The target was a DUF3037 domain-containing protein from Variovorax.

Target sequence: MFKEGSYTYAVLRYVHDIGTAEFINVGVVVAACEAPRVAARFKTDYGRVKSAFPSLDTEVFLGRMKRLQGCFDSIDASRCLKVRAREGASIAALIRSVLPLEDSAIHWSPIGSGVGGPPEEVLESLYRRMVTKHELRRRH

Starting minibinder sequence: SFSYEDYLASGINEDELARLMREALENGMSVEEALASIQKYAKDNGKPLSPKMMRFIINVLKDLYDDQ

The predicted pose of the binder on its target:
Amino acid sequence: MFKEGSYTYAVLRYVHDIGTAEFINVGVVVAACEAPRVAARFKTDYGRVKSAFPSLDTEVFLGRMKRLQGCFDSIDASRCLKVRAREGASIAALIRSVLPLEDSAIHWSPIGSGVGGPPEEVLESLYRRMVTKHELRRRH
Amino acid sequence: SFSYEDYLASGINEDELARLMREALENGMSVEEALASIQKYAKDNGKPLSPKMMRFIINVLKDLYDDQ
């Protein structure tokens, strides 16, 4: 049985209109606190986002999600530890190393924390709760 | 090759290791001096570094010191 550990997480929000602060959750990133591991998952479809925001450029959206997925997937143990040593022991440092906060359409949630199993299992649970659970309930 | 499980087996908390590396960089230590300091820390806490963990730490230190 894998031991529980501390983690932090952030949720990526797609914000079509900054003035109204309306958003849809489109991804989750989880970082272990005790070991150099980050795990992330981003939407691979656009249905709910396009339905809510009909002006969405779906090609640009999916391209951005794919790029983010690739960037986080490329973070191995050594890069994770280096980023933490250089910039601090938080998921915010890892996020800054991947995506500068210059894009008005996507925003990260406040950083959350918890205790749980392996980062990949925590990610699956959070993604289901934060990203897909509302879609399943609303659309079935 | 260097897995999450390999790291956990070391018993070394990442926050502590990251702090030691940052302090070594700020104090102008060489890679060799930084490694020796980390080895001493690990030994003092009853968690002597395995060869695999040493190679991992050396690689991170070299990369960290080579950054712009």
């Amino acid at each position: 049985m894998f031991k529980e550990g501390s983690y932090t997480y952030a949720v990526l929000r797609y914000v079509h209109d900054i003035g109204t602060a309306e958003f849809i959750n489109v991804g989750v990133v989880v970082a272990a606190c005790e070991a150099p591991r980050v795990a992330a998952r981003f939407k691979t479809d656009y249905g709910r986002v396009k339905s809510a925001f009909p002006s969405l450029d779906t090609e640009v959206f999916l391209g951005r999600m794919k790029r983010l997925q690739g960037c986080f997937d490329s973070i191995d143990a050594s890069r994770c530890l280096k980023v933490r040593a250089r910039e601090g022991a938080s998921i915010a440092a890892l996020i800054r190393s991947v995506l500068p906060l210059e894009d008005s359409a996507i925003h990260w949630s406040p950083i959350g924390s918890g205790v749980g199993g392996p980062p990949e299992e925590v990610l699956e649970s959070l993604y289901r709760r934060m990203v897909t659970k509302h879609e399943l309930r609303r659309r079935h | 090759s260097f897995s999450y499980e390999d790291y956990l087996a070391s018993g070394i908390n990442e926050d502590e290791l990251a702090r030691l590396m940052r302090e070594a960089l700020e104090n102008g230590m060489s890679v060799e001096e930084a490694l020796a300091s980390i080895q001493k820390y690990a030994k003092d806490n009853g968690k002597p570094l395995s060869p695999k963990m040493m190679r991992f730490i050396i690689n991170v230190l070299k990369d960290l010191y080579d950054d712009q």

All structures and binding outcomes were computed predictions, not laboratory measurements.

Round 1 introduced Ala18Leu/Asp63Tyr into the starting binder, the first parent sequence. Ala18, in helix 2, lay against target Arg84 and Ala85, while Asp63, in helix 4, formed a salt bridge with target Lys82. The pair was computed to be unfavorable and was dropped. Leu18 additionally reached target Leu81, and Tyr63 touched Lys82 without the charge pairing. Binder Leu17 and Met21 lost their hold on Leu81, which, with the missing salt bridge, may have outweighed new hydrogen bonds from binder Glu14 and Asn59.

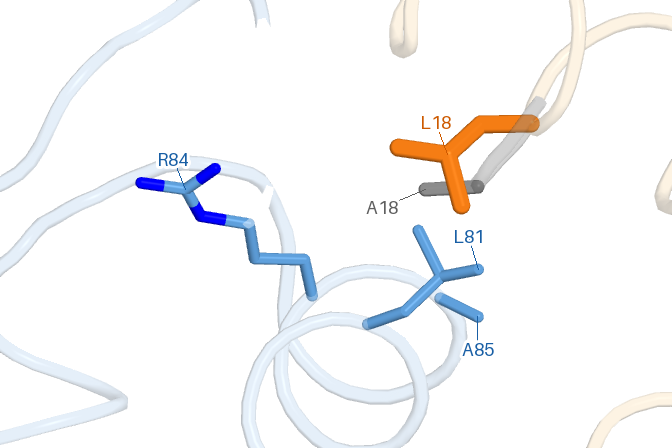
Ala18Leu beside target Leu81, Arg84 and Ala85, with the old side chain gray, the new one orange and target residues blue. Here and below, any dashes link polar atoms that lie close in one sampled model; a bond that most other predictions lack is treated as absent in the text.

In round 2, Asp63Gln replaced the same acidic partner of target Lys82 with a neutral amide. The prediction was essentially unchanged, and the parent sequence was retained. Gln63 only grazed target Ser78 and Lys82, while binder Leu64 gained contact with target Ala85. This salt bridge therefore appeared dispensable, perhaps because binder Asp67 also paired with Lys82.

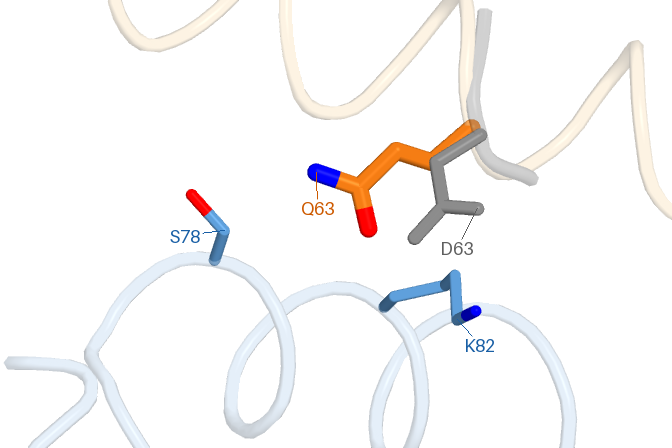
Asp63Gln with target Ser78 and Lys82.

Round 3 tested Leu64Lys in helix 4, where the leucine rested against target Lys82 and Arg86. By the model, the variant was far less likely to bind, and it was discarded. It could not be placed reliably on the target. A plausible cause was the arrival of a positive charge between two basic residues whose aliphatic stems had suited a nonpolar neighbor.

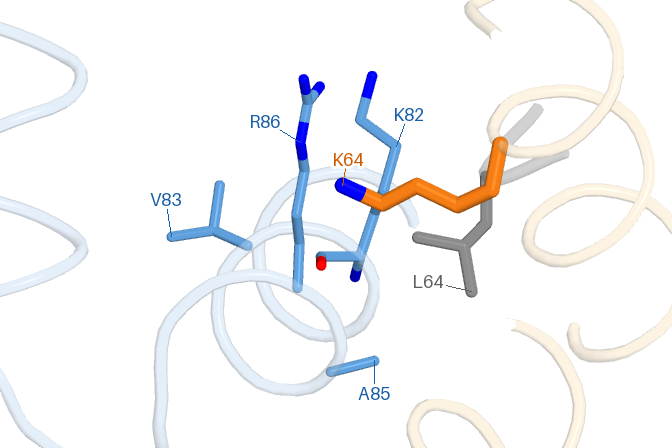
Leu64Lys overlaid on the parent's pose, with target Lys82, Val83, Ala85 and Arg86.

Round 4 combined two loop mutations, Ile12Gln/Gln68Arg. Ile12 had only brushed target Glu34, and the terminal Gln68 had no persistent partner. The variant came out behind in the prediction and was not kept. The new residues were just as peripheral, although binder Leu17 lost target Leu81 and binder Leu64 gained target Ala85. These contacts did not clearly explain the decline.

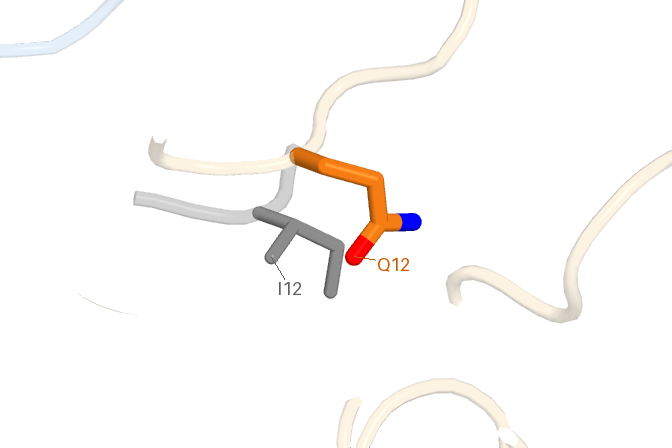
Ile12Gln, with no target residue near enough to be drawn.

In round 5, Tyr4Ala removed a helix 1 ring that contacted Phe2, Ala35, Arg37 and Pro119 of the target. The mutation was expected to hurt binding, so Tyr4 stayed. Ala4 reached only Arg37, while binder Leu8 picked up Ala35. A methyl group was probably too small to span the target loops and strand that the ring had covered.

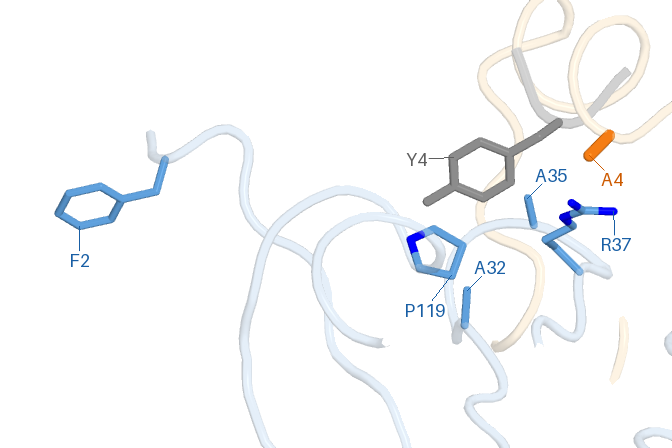
Tyr4Ala among target Phe2, Ala32, Ala35, Arg37 and Pro119.

Round 6 made Leu17Asn in helix 2, at a residue that leaned on target Leu81. The variant was about level with the parent sequence in the prediction and was not adopted. Asn17 still met Leu81, binder Tyr4 gained target Pro118, and binder Tyr7 and Leu8 gained target Glu34. Position 17 thus seemed to tolerate a polar side chain of similar size.

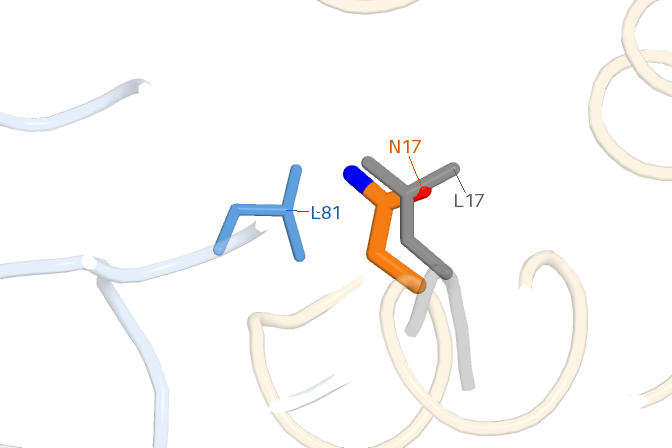
Leu17Asn next to target Leu81.

Round 7 paired Asp15Val/Met21Leu, also in helix 2. Asp15 had formed a salt bridge with target Arg84, and Met21 had spanned target Leu81 and Ala85. The result was inferior by the score and was set aside. Val15 made only glancing contact with target Cys33 and Ala89, Leu21 kept Leu81 alone, and binder Val60 lost target Lys82. Either the loss of a polar partner for Arg84 or leucine's shorter reach could have been responsible.

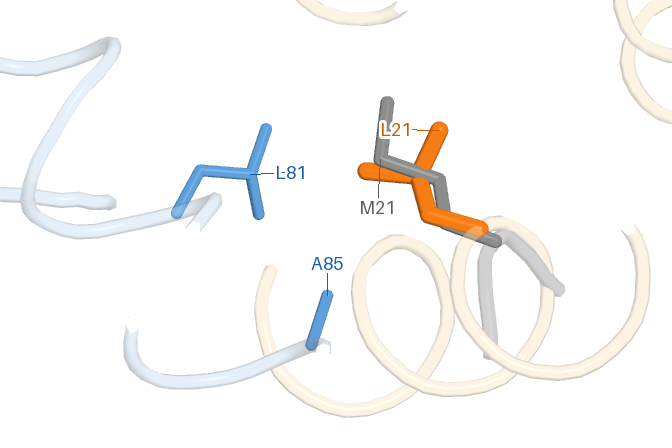
Met21Leu with target Leu81 and Ala85.

In round 8, Val60Glu altered a helix 4 residue seated among Ser78, Leu81 and Lys82 on a target helix. It was computed to be strongly unfavorable and was rejected. No dependable binding arrangement emerged. Although Lys82 offered an opposite charge, burying a carboxylate against Leu81 would probably cost more in lost hydration than a salt bridge could repay.

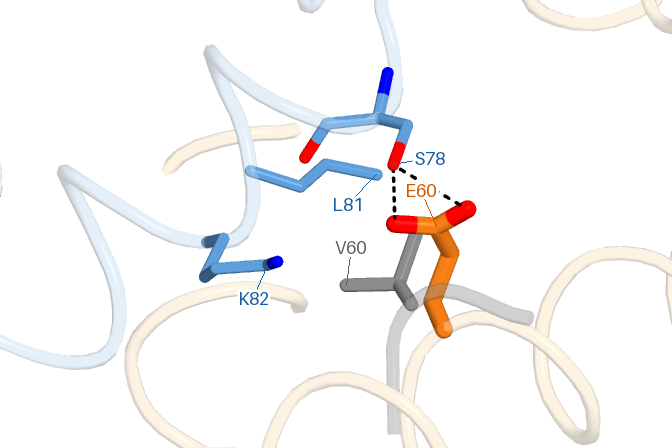
Val60Glu with target Ser78, Leu81 and Lys82.

Round 9 introduced Glu5Thr/Ala18Tyr. Glu5, in helix 1, had scarcely reached target Phe2, whereas Ala18 sat against target Arg84 and Ala85. This variant came out far behind in the prediction, leaving the parent sequence in place. Its position on the target was too uncertain to assign contacts. The tyrosine ring may have been too bulky for the space between the helices, but its effect was not separated from that of Thr5.

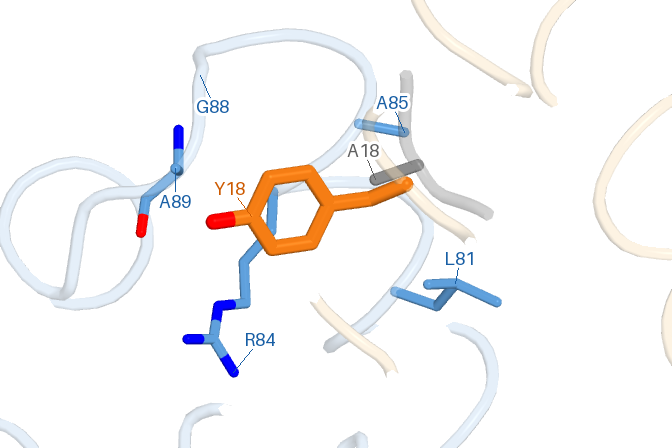
Ala18Tyr with target Leu81, Arg84, Ala85, Gly88 and Ala89.

Round 10 changed neighboring helix 2 residues with Glu14Phe/Asp15Ser. Both acids had formed salt bridges with target Arg84. Glu14 also lay against target Glu34, Ala35, Pro36 and Leu81, and shared a backbone hydrogen bond with Glu34. The pair was computed to be favorable and became the parent sequence. Phe14 gave up the salt bridge and backbone bond but kept the same neighbors and added target Cys80, while Ser15 hydrogen-bonded to Glu34 and Arg84. The ring may have filled the space between Pro36 and Leu81 while serine served the charged residues nearby, although neither mutation was tested alone.

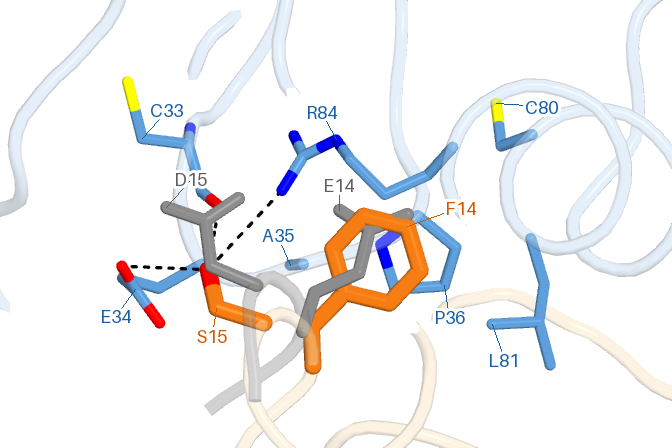
Glu14Phe/Asp15Ser with target Cys33 through Pro36, Cys80, Leu81 and Arg84.

Round 11 applied Phe2Glu/Asp67Phe to this new parent. Binder Phe2, in the N-terminal loop, had lightly touched target Ala77. Asp67, in helix 4, had made a salt bridge with target Lys82 and a backbone hydrogen bond to target Arg86. The mutations were expected to hurt binding severely and were abandoned. The model found no convincing placement, possibly because an acid had been removed from a basic patch, though the new charge at position 2 could also have contributed.

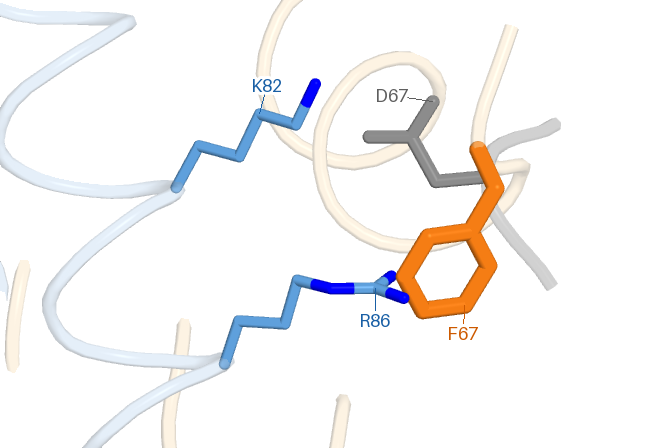
Asp67Phe superimposed on the parent's pose, with target Lys82 and Arg86.

Round 12 tested Phe14Asp/Ala18Ile. Phe14 had bridged the target's Glu34 to Pro36 loop and its helical Cys80, Leu81 and Arg84, while Ala18 touched only Arg84. The variant was markedly inferior by the score and was not carried forward. Asp14 formed a salt bridge with Arg84 but lost Cys80 and Leu81, and Ile18 contacted Leu81 and Arg84. Binder Tyr4 and Leu8 also let go of target Phe2. Charge pairing apparently could not make up for the lost nonpolar contact, although this round alone could not apportion the effect.

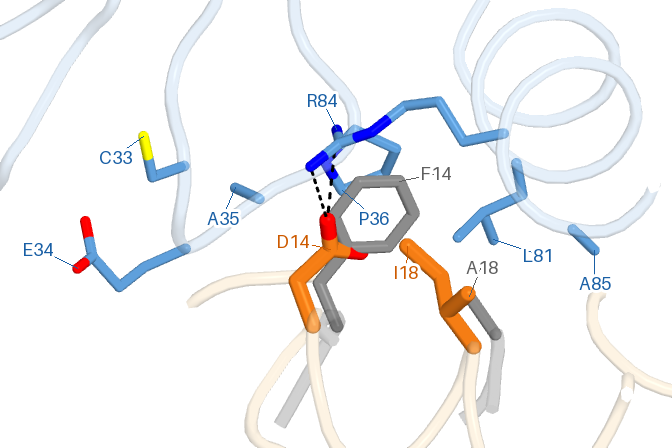
Phe14Asp/Ala18Ile with target Cys33 through Pro36, Leu81, Arg84 and Ala85.

In round 13, Phe14Trp enlarged the ring lying between that same target loop and helix. By the model, binding became much less likely, and Phe14 was retained. Trp14 kept the loop contacts and target Leu81 but lost Cys80 and Arg84, and binder Ser15 no longer hydrogen-bonded to target Glu34. The site seemed to select for size and shape, so that an aromatic ring was not sufficient in itself.

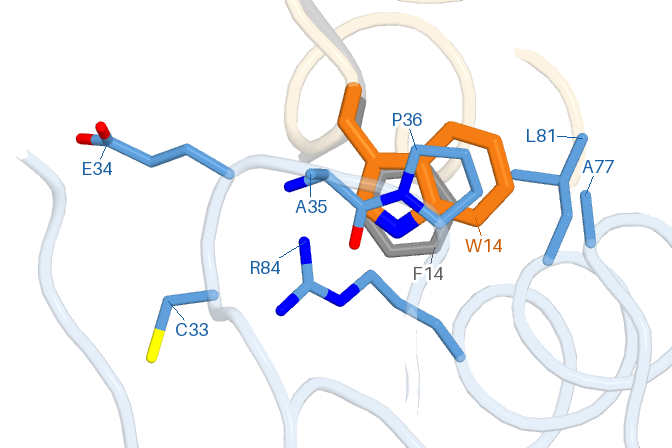
Phe14Trp with target Cys33 through Pro36, Ala77, Leu81 and Arg84.

Round 14 examined Ala18Ile alone, at the alanine adjoining target Arg84. It came out ahead in the prediction and joined the parent sequence. Ile18 still contacted only Arg84. Binder Tyr4 exchanged target Phe2 and Pro36 for Pro118 and Pro119, binder Phe2 settled onto target Ala77, and binder Phe14 lost target Cys80. Isoleucine may have covered the arginine's aliphatic stem more fully than alanine. The earlier leucine and tyrosine variants were not directly comparable, as they carried other mutations on a different parent. The result also implicated Phe14Asp in the decline of round 12.

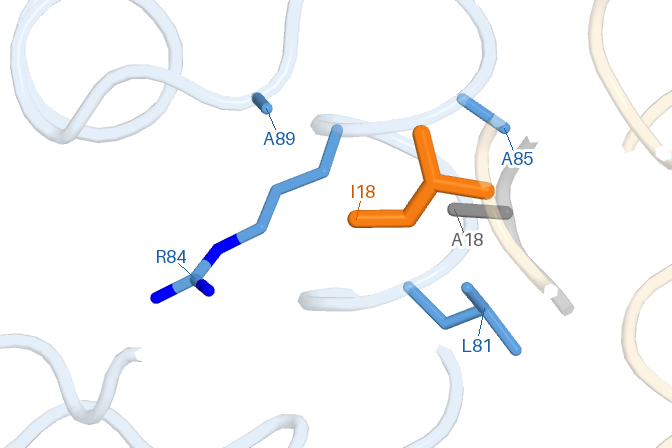
Ala18Ile with target Leu81, Arg84, Ala85 and Ala89.

In round 15, Tyr4Glu replaced the ring that now lay across target Ala35, Arg37, Pro118 and Pro119. The mutation was computed to be unfavorable and was dropped. Glu4 kept all but Pro118, yet sat close to the like charge of target Glu120, and binder Asp63 lost its salt bridge with target Lys82. Together with Tyr4Ala, this suggested that the patch preferred a broad, uncharged side chain despite the presence of Arg37.

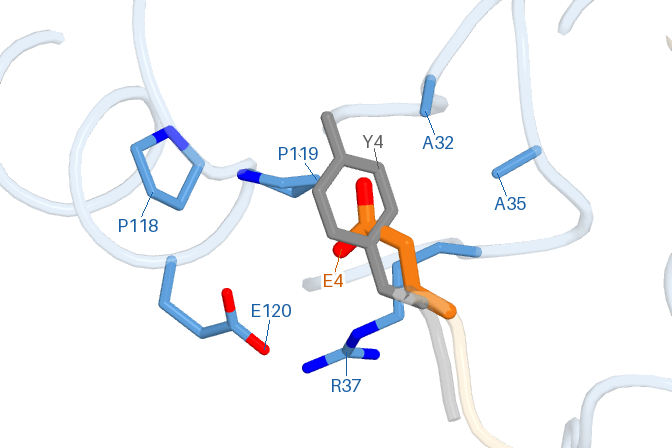
Tyr4Glu with target Ala32, Ala35, Arg37, Pro118, Pro119 and Glu120.

Round 16 made Phe2Ile in the binder's N-terminal loop, where the ring rested on target Ala77. The computed effect was about neutral, so the parent sequence stood. Ile2 only skimmed Ala77, and binder Leu8 gained target Glu34. The contact with Ala77 from this position probably contributed little.

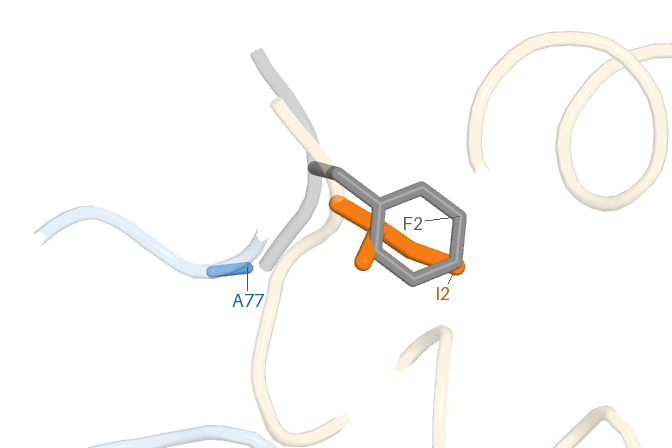
Binder Phe2Ile near target Ala77.

Round 17 introduced Phe56Asn in helix 4, where the ring contacted target Pro36, Ala77, Ser78 and Leu81. The variant fell far behind in the prediction and was rejected. Asn56 had no lasting contact with the target, binder Tyr4 lost target Pro118 and Pro119, and binder Tyr7 lost target Ala35. Binder Phe2 gained Ser78, Leu81 and a backbone hydrogen bond with Ala77, evidently without compensating. A small amide presumably could not cover this largely nonpolar surface.

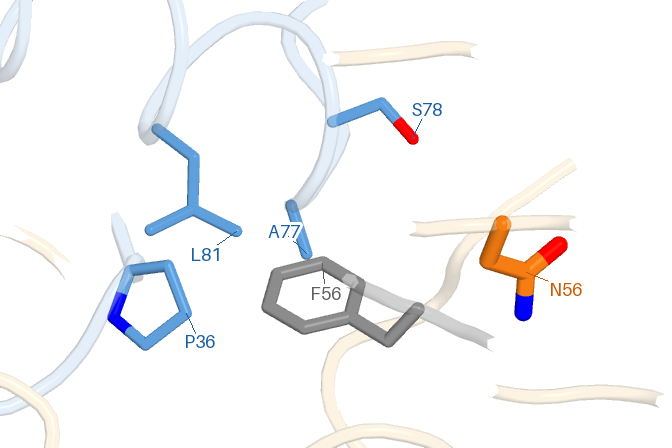
Phe56Asn with target Pro36, Ala77, Ser78 and Leu81.

The best design overall was the round 14 variant, carrying Glu14Phe/Asp15Ser/Ala18Ile. By the model, it was more likely to bind than the starting sequence, and its interface was predicted with confidence.

Final sequence: SFSYEDYLASGINFSELIRLMREALENGMSVEEALASIQKYAKDNGKPLSPKMMRFIINVLKDLYDDQ

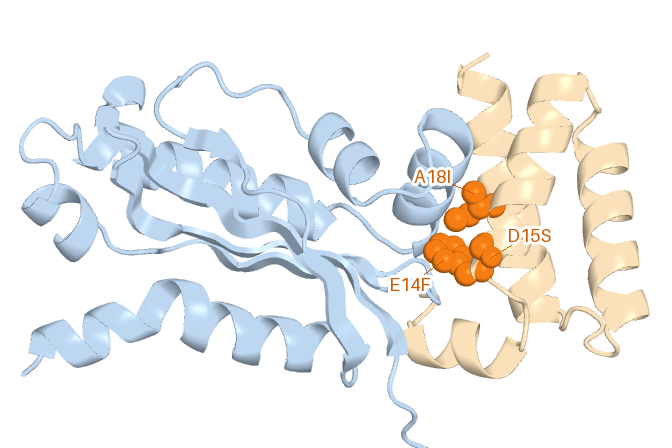
The whole final complex, with the target pale blue, the binder pale orange and side chains that differ from the start as orange spheres.

Overall, the predictions favored a nonpolar binder surface centered on target Leu81 and the adjacent Glu34 to Pro36 loop. Binder Phe14, Phe56 and Val60 appeared to carry this core, with phenyl rings preferred at the first two positions and a compact hydrophobic residue at the third. Around it, the model favored a broad ring at binder position 4 against target Arg37 and Pro119, isoleucine at 18 against target Arg84, and an aliphatic residue at 64 between target Lys82 and Arg86. Support for a small polar residue at 15, methionine at 21 and an acid at 67 came only from paired mutations, while binder positions 2, 17 and 63 each tolerated a substitution. The predictions argued against alanine or glutamate at 4, aspartate or tryptophan at 14, a small polar residue at 56, an acid at 60 and a base at 64. Even beside the target's basic residues, well-fitted nonpolar contact was generally expected to serve better than an added opposite charge.